# Exploring a minibinder interface with the toxin RelE

The target is RelE, a bacterial addiction module toxin; the sequence used here may represent a single domain of the protein. Its binding site is a stretch of loops and strands where positively charged lysines and arginines lie among prolines, valines and other nonpolar residues.

Target sequence: MMKTMKKLVWIGDALKQLKQFPEEIKDSIGYALHQVQEGKVPRNAKPLKGLRPAVMEIVSDYDTNTYRTVYTVKIAEVVYVLHCFQKKSKRGIKTPKQEVELIKQRLREAEILSQNKR

The starting design is a helical minibinder of 75 residues: MDPEVKRLRREYLEALERLKEVAPENPEQARGFKEEYEEFLKLSEDDQREYLRIMLAVLRGAVKEYGEERRRREQ

Predicted starting complex, target first:
């Protein structure tokens, strides 16, 4: 039986942000997202603490930089990519509050989109 | 405590131990699933039931896939 690939939906400017990342990072994230579409969990993905339920982040390191791609698998048959961003410093920005609030807003947007497609 | 929440908690921790066995080179991922579990315990039992069901399925999927990959490498 052939596996069904989940649809990939980009919320807001997430795809635009991804396109600005270094090529090696884009390749790594693309591979990881393909695994997610197959229903797998990439080895560089983990739950995003404090965002519930089923919000995952792909952690991609290149050189001295860390890039995060946040997606959800809660909504059946669709992978919503909520945000792609570079984490400059774990402490220099204090917390990524702006990023967290954007992710929360886009999660609500994804939930609304999923309800409209029922 | 709701019996299903008890069961889901137990099964989640069991799957987490399996994850550590099939992907010992990836402790940050296991730590992430553990931290998420600890956040779930702070929720109402209704929320725990919903969230544990979702994340247990994710965790079990990873355990299955990584276990199959490991067996292929060991042949």
């Amino acid at each position: 039986m052939m596996k069904t690939m989940k649809k990939l939906v980009w919320i807001g400017d997430a795809l635009k942000q991804l396109k600005q990342f270094p090529e090696e990072i884009k390749d790594s994230i693309g591979y990881a997202l393909h695994q997610v579409q197959e229903g797998k969990v990439p080895r560089n993905a983990k739950p995003l603490k404090g965002l519930r339920p089923a919000v995952m982040e792909i952690v991609s390191d290149y050189d001295t930089n860390t890039y995060r791609t946040v997606y959800t698998v809660k909504i059946a048959e669709v992978v919503y990519v909520l945000h792609c961003f570079q984490k400059k410093s774990k402490r220099g920005i204090k917390t990524p509050k702006q990023e967290v609030e954007l992710i929360k807003q886009r999660l609500r947007e994804a939930e609304i989109l999923s309800q409209n497609k029922r | 405590m709701d019996p299903e929440v008890k069961r889901l908690r137990r099964e989640y921790l069991e799957a987490l131990e399996r994850l550590k066995e099939v992907a010992p080179e990836n402790p940050e991922q296991a730590r992430g699933f553990k931290e998420e579990y600890e956040e779930f315990l702070k929720l109402s039992e209704d929320d725990q039931r919903e969230y544990l069901r979702i994340m247990l399925a994710v965790l079990r999927g990873a355990v299955k896939e990584y276990g199959e990959e490991r067996r292929r490498r060991e042949q």

All structures and changes in binding described here come from computation, with none measured in an experiment. Each trial makes one replacement in the baseline, the best design up to that point, and is compared with it.

## Trial 1: G61Q

Gly61, in the binder's helix 3, makes no consistent contact with the target. What happens when it becomes glutamine?

Result: The replacement is predicted to stabilize the complex, and G61Q joins the baseline. Gln61 rests against target Val41, and binder Glu65 gains a hydrogen bond to that valine's backbone, though some other contacts are lost. Glutamine probably covers surface that glycine cannot reach, and it also favors a helix more.

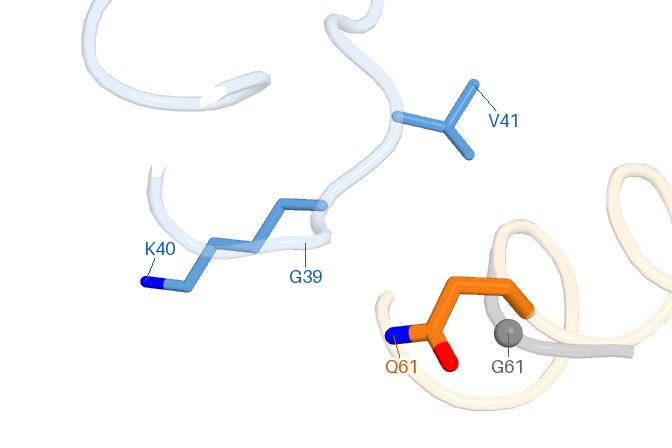
G61Q beside target Gly39, Lys40 and Val41, with the old residue in gray, the new side chain in orange and target residues in blue. These views use one predicted model apiece and draw its polar contacts as dashes; the description keeps to bonds found in a majority of the models.

## Trial 2: G32V

Gly32, in the binder's helix 2, only grazes target Lys46 and Pro47. How does a branched valine fare here?

Result: The predicted loss is large, and the baseline stays. The variant cannot be placed reliably on the target, so its contacts are unknown. Possibly the helix passes too close to the target to leave room for a side chain.

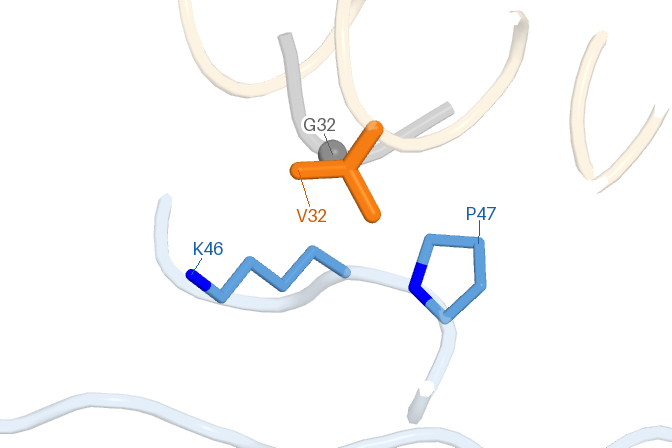
G32V with target Lys46 and Pro47.

## Trial 3: F33D

The ring of binder Phe33, in helix 2, lies against target Pro47. What follows from replacing it with aspartate?

Result: This variant comes out far behind in the prediction, with no dependable bound arrangement. Aromatic rings pair well with proline, and a small charged group is probably a poor substitute on this nonpolar patch.

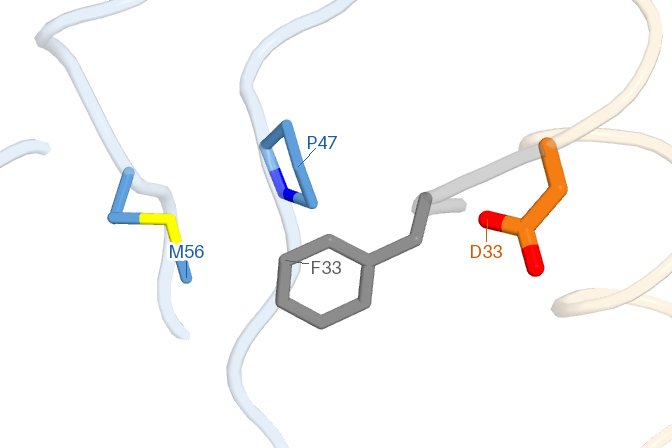
F33D laid onto the earlier design's pose, with target Pro47 and Met56.

## Trial 4: E35K

Binder Glu35, in helix 2, has only a glancing contact with target Lys49. What does reversing its charge do?

Result: Predicted binding is essentially unchanged, and the baseline keeps glutamate. Lys35 finds no lasting partner on the target, which suggests that the position is too peripheral for its charge to matter much.

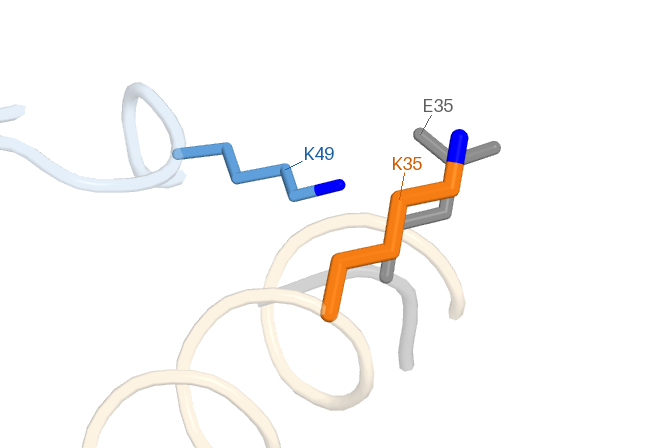
E35K near target Lys49.

## Trial 5: G32L

Binder Gly32 lies just within reach of target Lys46 and Pro47. What is the effect of leucine, which is longer than valine and more at home in a helix?

Result: Leucine is predicted to destabilize the complex severely. It does meet target Lys46, and new contacts appear elsewhere, but binder Glu39 leaves target Gly50. Since a good helix former also loses, crowding is a likelier explanation than helix preference.

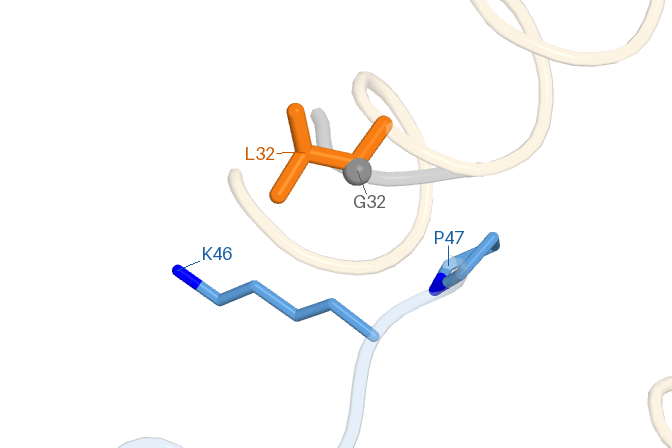
G32L alongside target Lys46 and Pro47.

## Trial 6: F33L

Binder Phe33 covers target Pro47. How does the complex respond to leucine, which is nonpolar too but has no ring?

Result: A large predicted loss follows, and the binder's placement becomes uncertain. Together with F33D, this suggests that hydrophobicity alone is insufficient and that the size or flat face of phenylalanine matters.

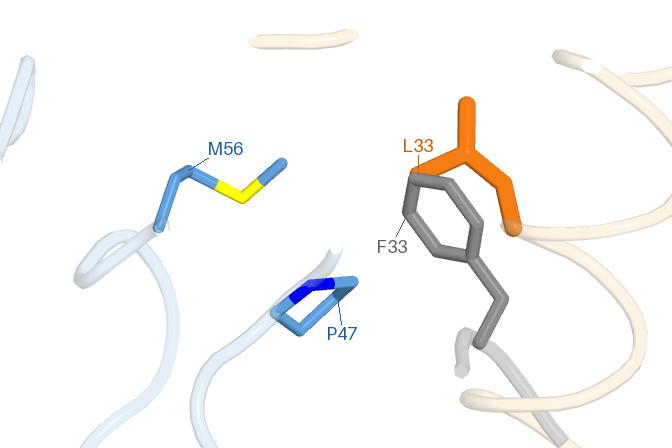
F33L with target Pro47 and Met56.

## Trial 7: E50W

Glu50, in the binder's helix 3, forms a salt bridge with target Lys74. What happens with a bulky, neutral tryptophan in its place?

Result: The prediction puts it far behind the baseline. Trp50 has no persistent target contact, and binder Glu39 slips off target Gly50. Giving up a charge pair for a large ring with no partner probably contributes to the loss.

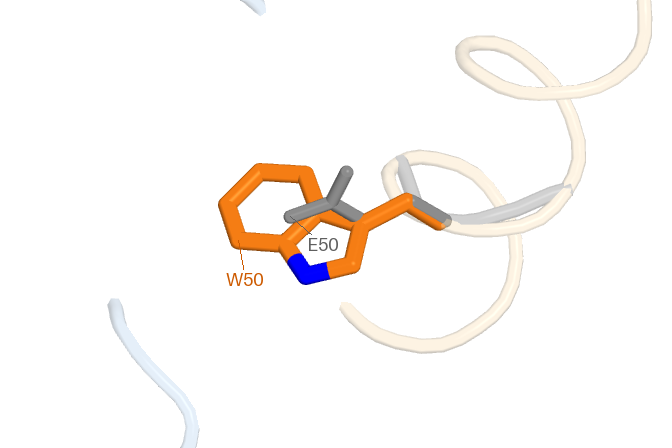
E50W with the old binder laid onto the new pose and no target residue near enough to be drawn.

## Trial 8: E39D

Binder Glu39, in helix 2, lies along target Lys49 and Gly50. Aspartate has the same charge on a chain one carbon shorter; how does it compare?

Result: It comes out behind in the prediction. Asp39 merely brushes target Gly50 and no longer rests on Lys49, so reach appears to matter here.

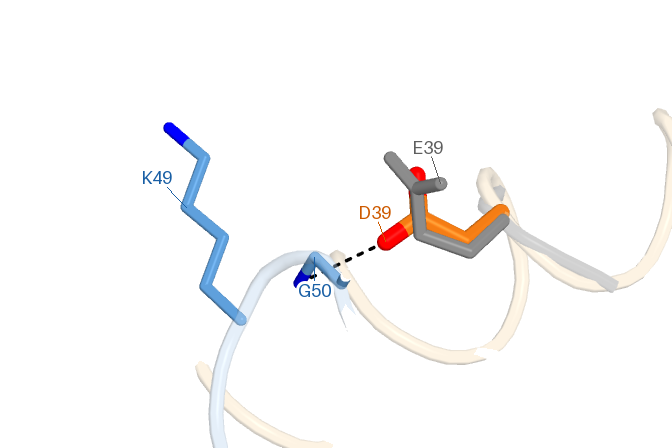
E39D near target Lys49 and Gly50, with the old binder laid onto the new pose.

## Trial 9: E69D

Binder Glu69, in helix 3, makes a salt bridge with target Arg43. What does the same shortening do at this position?

Result: The two designs are about level in the prediction, so Glu69 stays. Asp69 keeps the salt bridge and sits against target Arg43, whose long, flexible side chain can probably adjust to either acid.

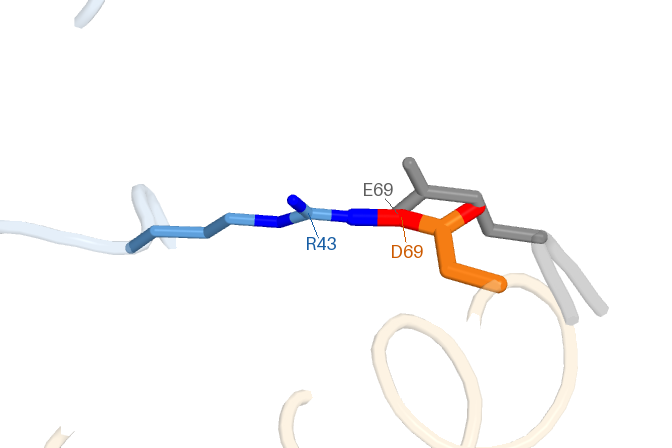
E69D beside target Arg43.

## Trial 10: Y66R

Binder Tyr66, in helix 3, leans on target Arg43. What happens when the tyrosine itself becomes an arginine?

Result: The predicted gain is large, and Y66R is carried forward with G61Q. Arg66 still lies against target Arg43 and adds a hydrogen bond to the backbone of target Val41. Arginines can stack despite their like charges, and the backbone bond plausibly outweighs any repulsion.

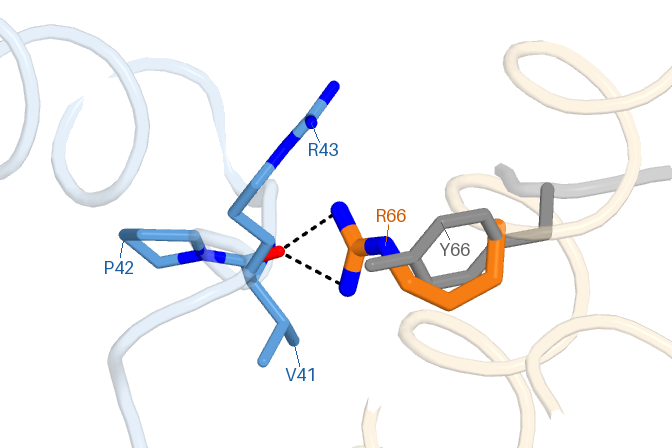
Y66R with target Val41, Pro42 and Arg43.

## Trial 11: F40I

Phe40, in the binder's helix 2, has no regular contact with the target. How does the smaller isoleucine fare?

Result: It comes out ahead in the prediction, and F40I enters the baseline. Ile40 only skims target Arg52, but binder Glu36 gains a salt bridge to that arginine. Among other shifts, binder Tyr51 meets target Ala54, while binder Glu50 loses its bridge to target Lys74. The benefit may be indirect, with the smaller side chain letting its neighbors settle differently.

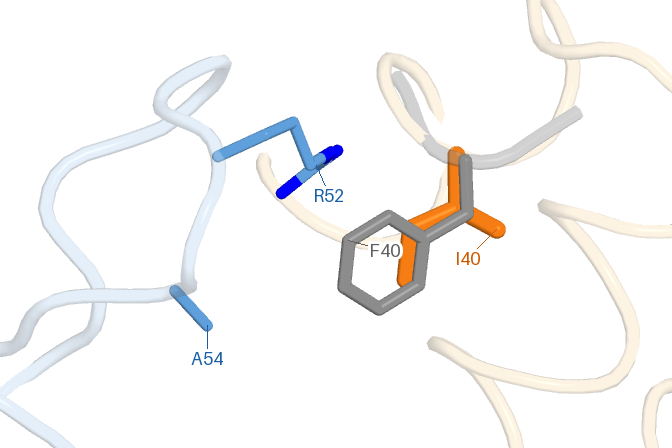
F40I near target Arg52 and Ala54.

## Trial 12: Q61Y

Binder Gln61 now rests on target Lys40 and Val41. What does an aromatic tyrosine do in this spot?

Result: It is predicted to destabilize the complex greatly. Tyr61 makes only faint contact with target Gly39 and Val41. Farther away, binder Glu36 trades its bonds to target Gly50 and Arg52 for contacts with Pro53 and Ala54. The rigid ring may fit poorly where a flexible chain lay, shifting the binder.

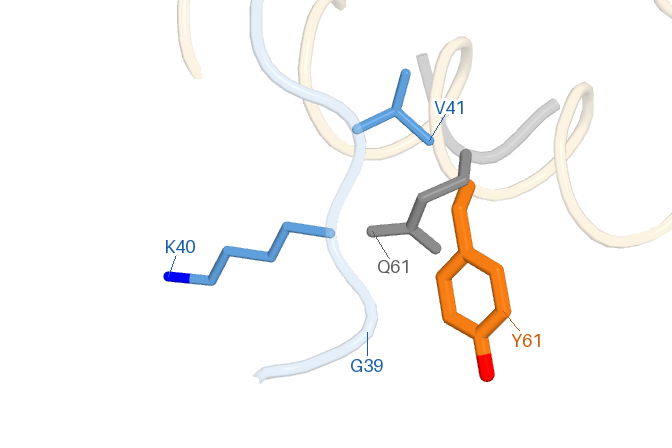
Q61Y with target Gly39, Lys40 and Val41.

## Trial 13: E69R

In the current baseline, binder Glu69 is only marginally in touch with target Arg43. What comes of an arginine here?

Result: The outcome is a predicted loss. Arg69 brings positive charge close to target Arg43, and binder Gln29 loses its contact with that residue. Repulsion is the likely cause, since Arg69, unlike Arg66, has no backbone hydrogen bond to the target to offset it.

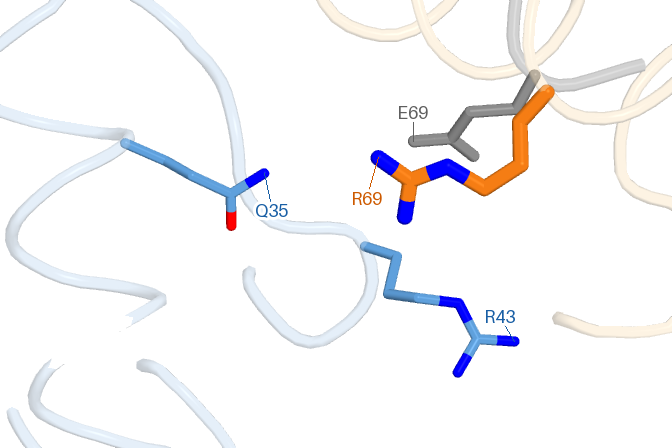
E69R with target Gln35 and Arg43.

## Trial 14: I54W

Binder Ile54, in helix 3, sits against target Lys74. How does the much larger tryptophan compare?

Result: The variant falls behind in the prediction, even though Trp54 spreads over target Ala54, Val73 and Lys74. Binder Tyr51 loses its contact with target Ala54, and binder Met55 with target Val73, so the ring may gain its surface by displacing well-fitted neighbors.

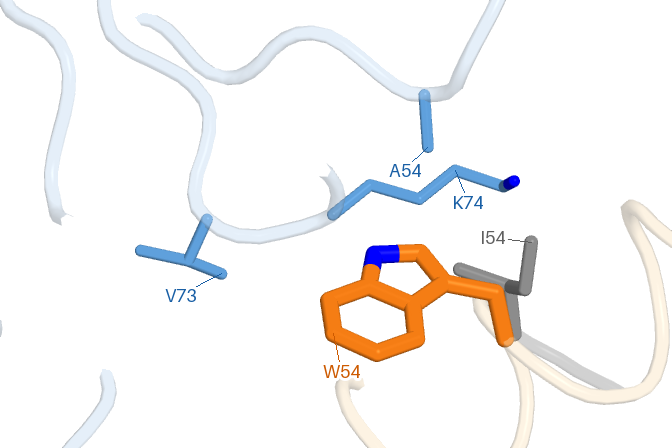
I54W beside target Ala54, Val73 and Lys74.

## Trial 15: Q61E

Binder Gln61 contacts target Lys40 and Val41. What changes with glutamate, which is similar in shape but negatively charged?

Result: Predicted binding holds about steady, and Gln61 is retained. Glu61 lies against the same target residues. Length and flexibility seem to count for more than charge, despite the nearby lysine.

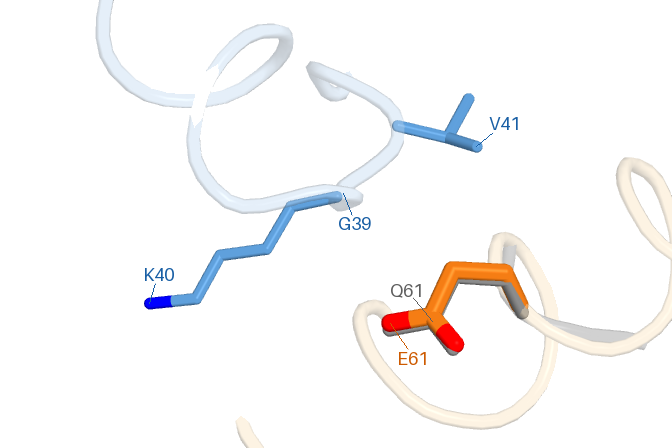
Q61E near target Gly39, Lys40 and Val41.

## Trial 16: E65V

Binder Glu65, in helix 3, lies against target Lys40. What is the effect of a short, nonpolar valine?

Result: Valine is predicted to destabilize the complex. It still contacts target Lys40, but binder Gln29 leaves target Arg43 and binder Glu36 changes partners as it does with Q61Y. Losing negative charge beside a lysine may contribute, as may valine's weaker preference for helices.

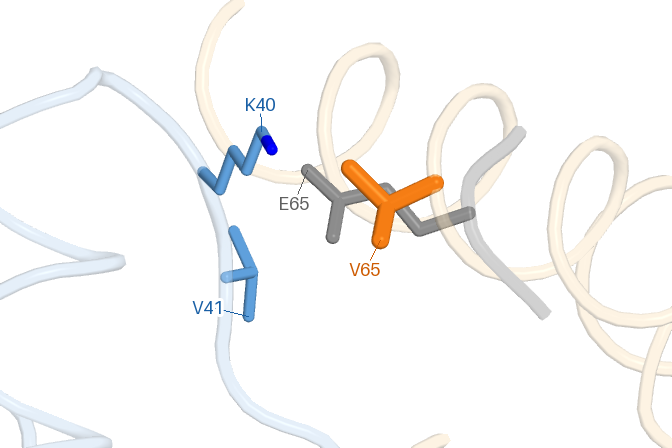
E65V with target Lys40 and Val41.

## Trial 17: I54Y

Binder Ile54 offers target Lys74 a purely nonpolar surface. What happens with tyrosine, whose ring carries a hydroxyl group?

Result: This replacement brings a predicted loss. Tyr54 touches target Val73 and Lys74 and hydrogen bonds to their backbone, yet binder Tyr51 and Met55 lose the same contacts as with I54W. Both variants suggest that a large ring here disturbs the surrounding fit.

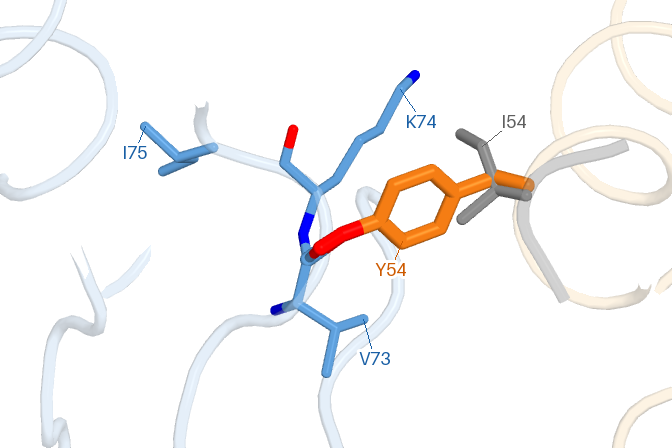
I54Y alongside target Val73, Lys74 and Ile75.

## Trial 18: E36Y

Binder Glu36, in helix 2, touches target Pro47, hydrogen bonds to the backbone of target Gly50 and forms a salt bridge with target Arg52. How does tyrosine fare in its place?

Result: Tyrosine comes out behind in the prediction. Of those contacts, it keeps only the one with Pro47. Binder Glu39 takes over the bond to target Gly50, but the salt bridge is gone, which probably explains part of the loss.

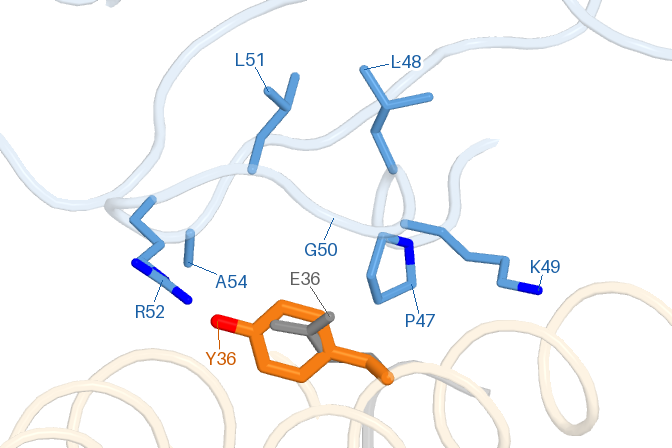
E36Y with the target stretch from Pro47 to Arg52, and Ala54.

## Trial 19: G32N

Binder Gly32 makes only light contact with target Lys46 and Pro47. What does a fairly small, polar asparagine do there?

Result: The predicted loss is large. Asn32 presses against target Lys46, while binder Glu28 loses its salt bridge to that lysine and binder Asn26 its hydrogen bond to the backbone of target Arg43. Polar and nonpolar replacements fare alike, which points to a lack of space.

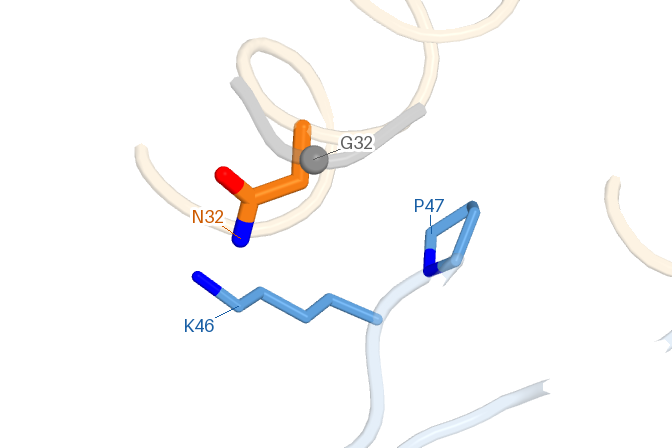
G32N beside target Lys46 and Pro47.

## The best design

The best design overall is G61Q+Y66R+F40I. It comes out far ahead of the starting design in the prediction, and its interface is modelled with confidence.

Final sequence: MDPEVKRLRREYLEALERLKEVAPENPEQARGFKEEYEEILKLSEDDQREYLRIMLAVLRQAVKERGEERRRREQ

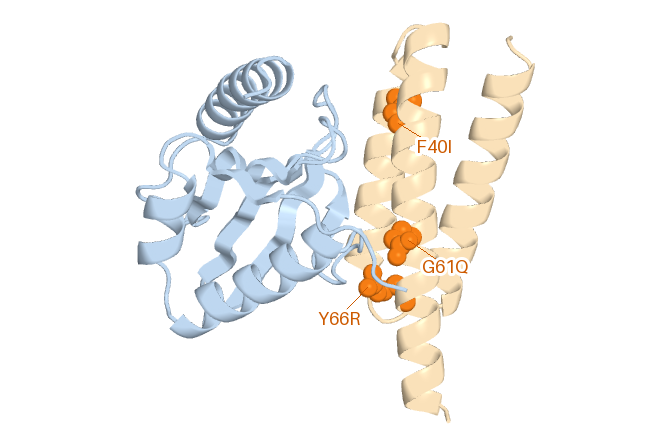
The whole final complex, with the target in pale blue, the binder in pale orange and the side chains of G61Q+Y66R+F40I as orange spheres.

## What this target wants from a binder

Along the binder's helix 2, the predictions favor a close fit around target Pro47, with glycine at position 32 and an aromatic phenylalanine at 33. Glutamates are preferred at binder positions 36 and 39, where they reach the target loop from Lys49 to Arg52, and isoleucine is preferred to phenylalanine at 40. Binder Asn26 and Gln29 add hydrogen bonds to the target backbone, though no trial tests them.

Along helix 3, the predictions favor glutamate over tryptophan at 50, a compact isoleucine at 54, a flexible glutamine or glutamate at 61, and glutamate at 65. Arginine at 66, bonded to the backbone of target Val41, gives the largest predicted gain. Either acid serves at binder position 69.

The predictions disfavor added bulk at binder position 32, removal of the ring at 33, a shorter chain at 39, aromatic rings at 36, 54 or 61, valine at 65 and positive charge at 69. Although the site is positively charged, charge alone is an unreliable guide, and extra contacts made by one side chain can still bring a predicted loss when its neighbors lose theirs.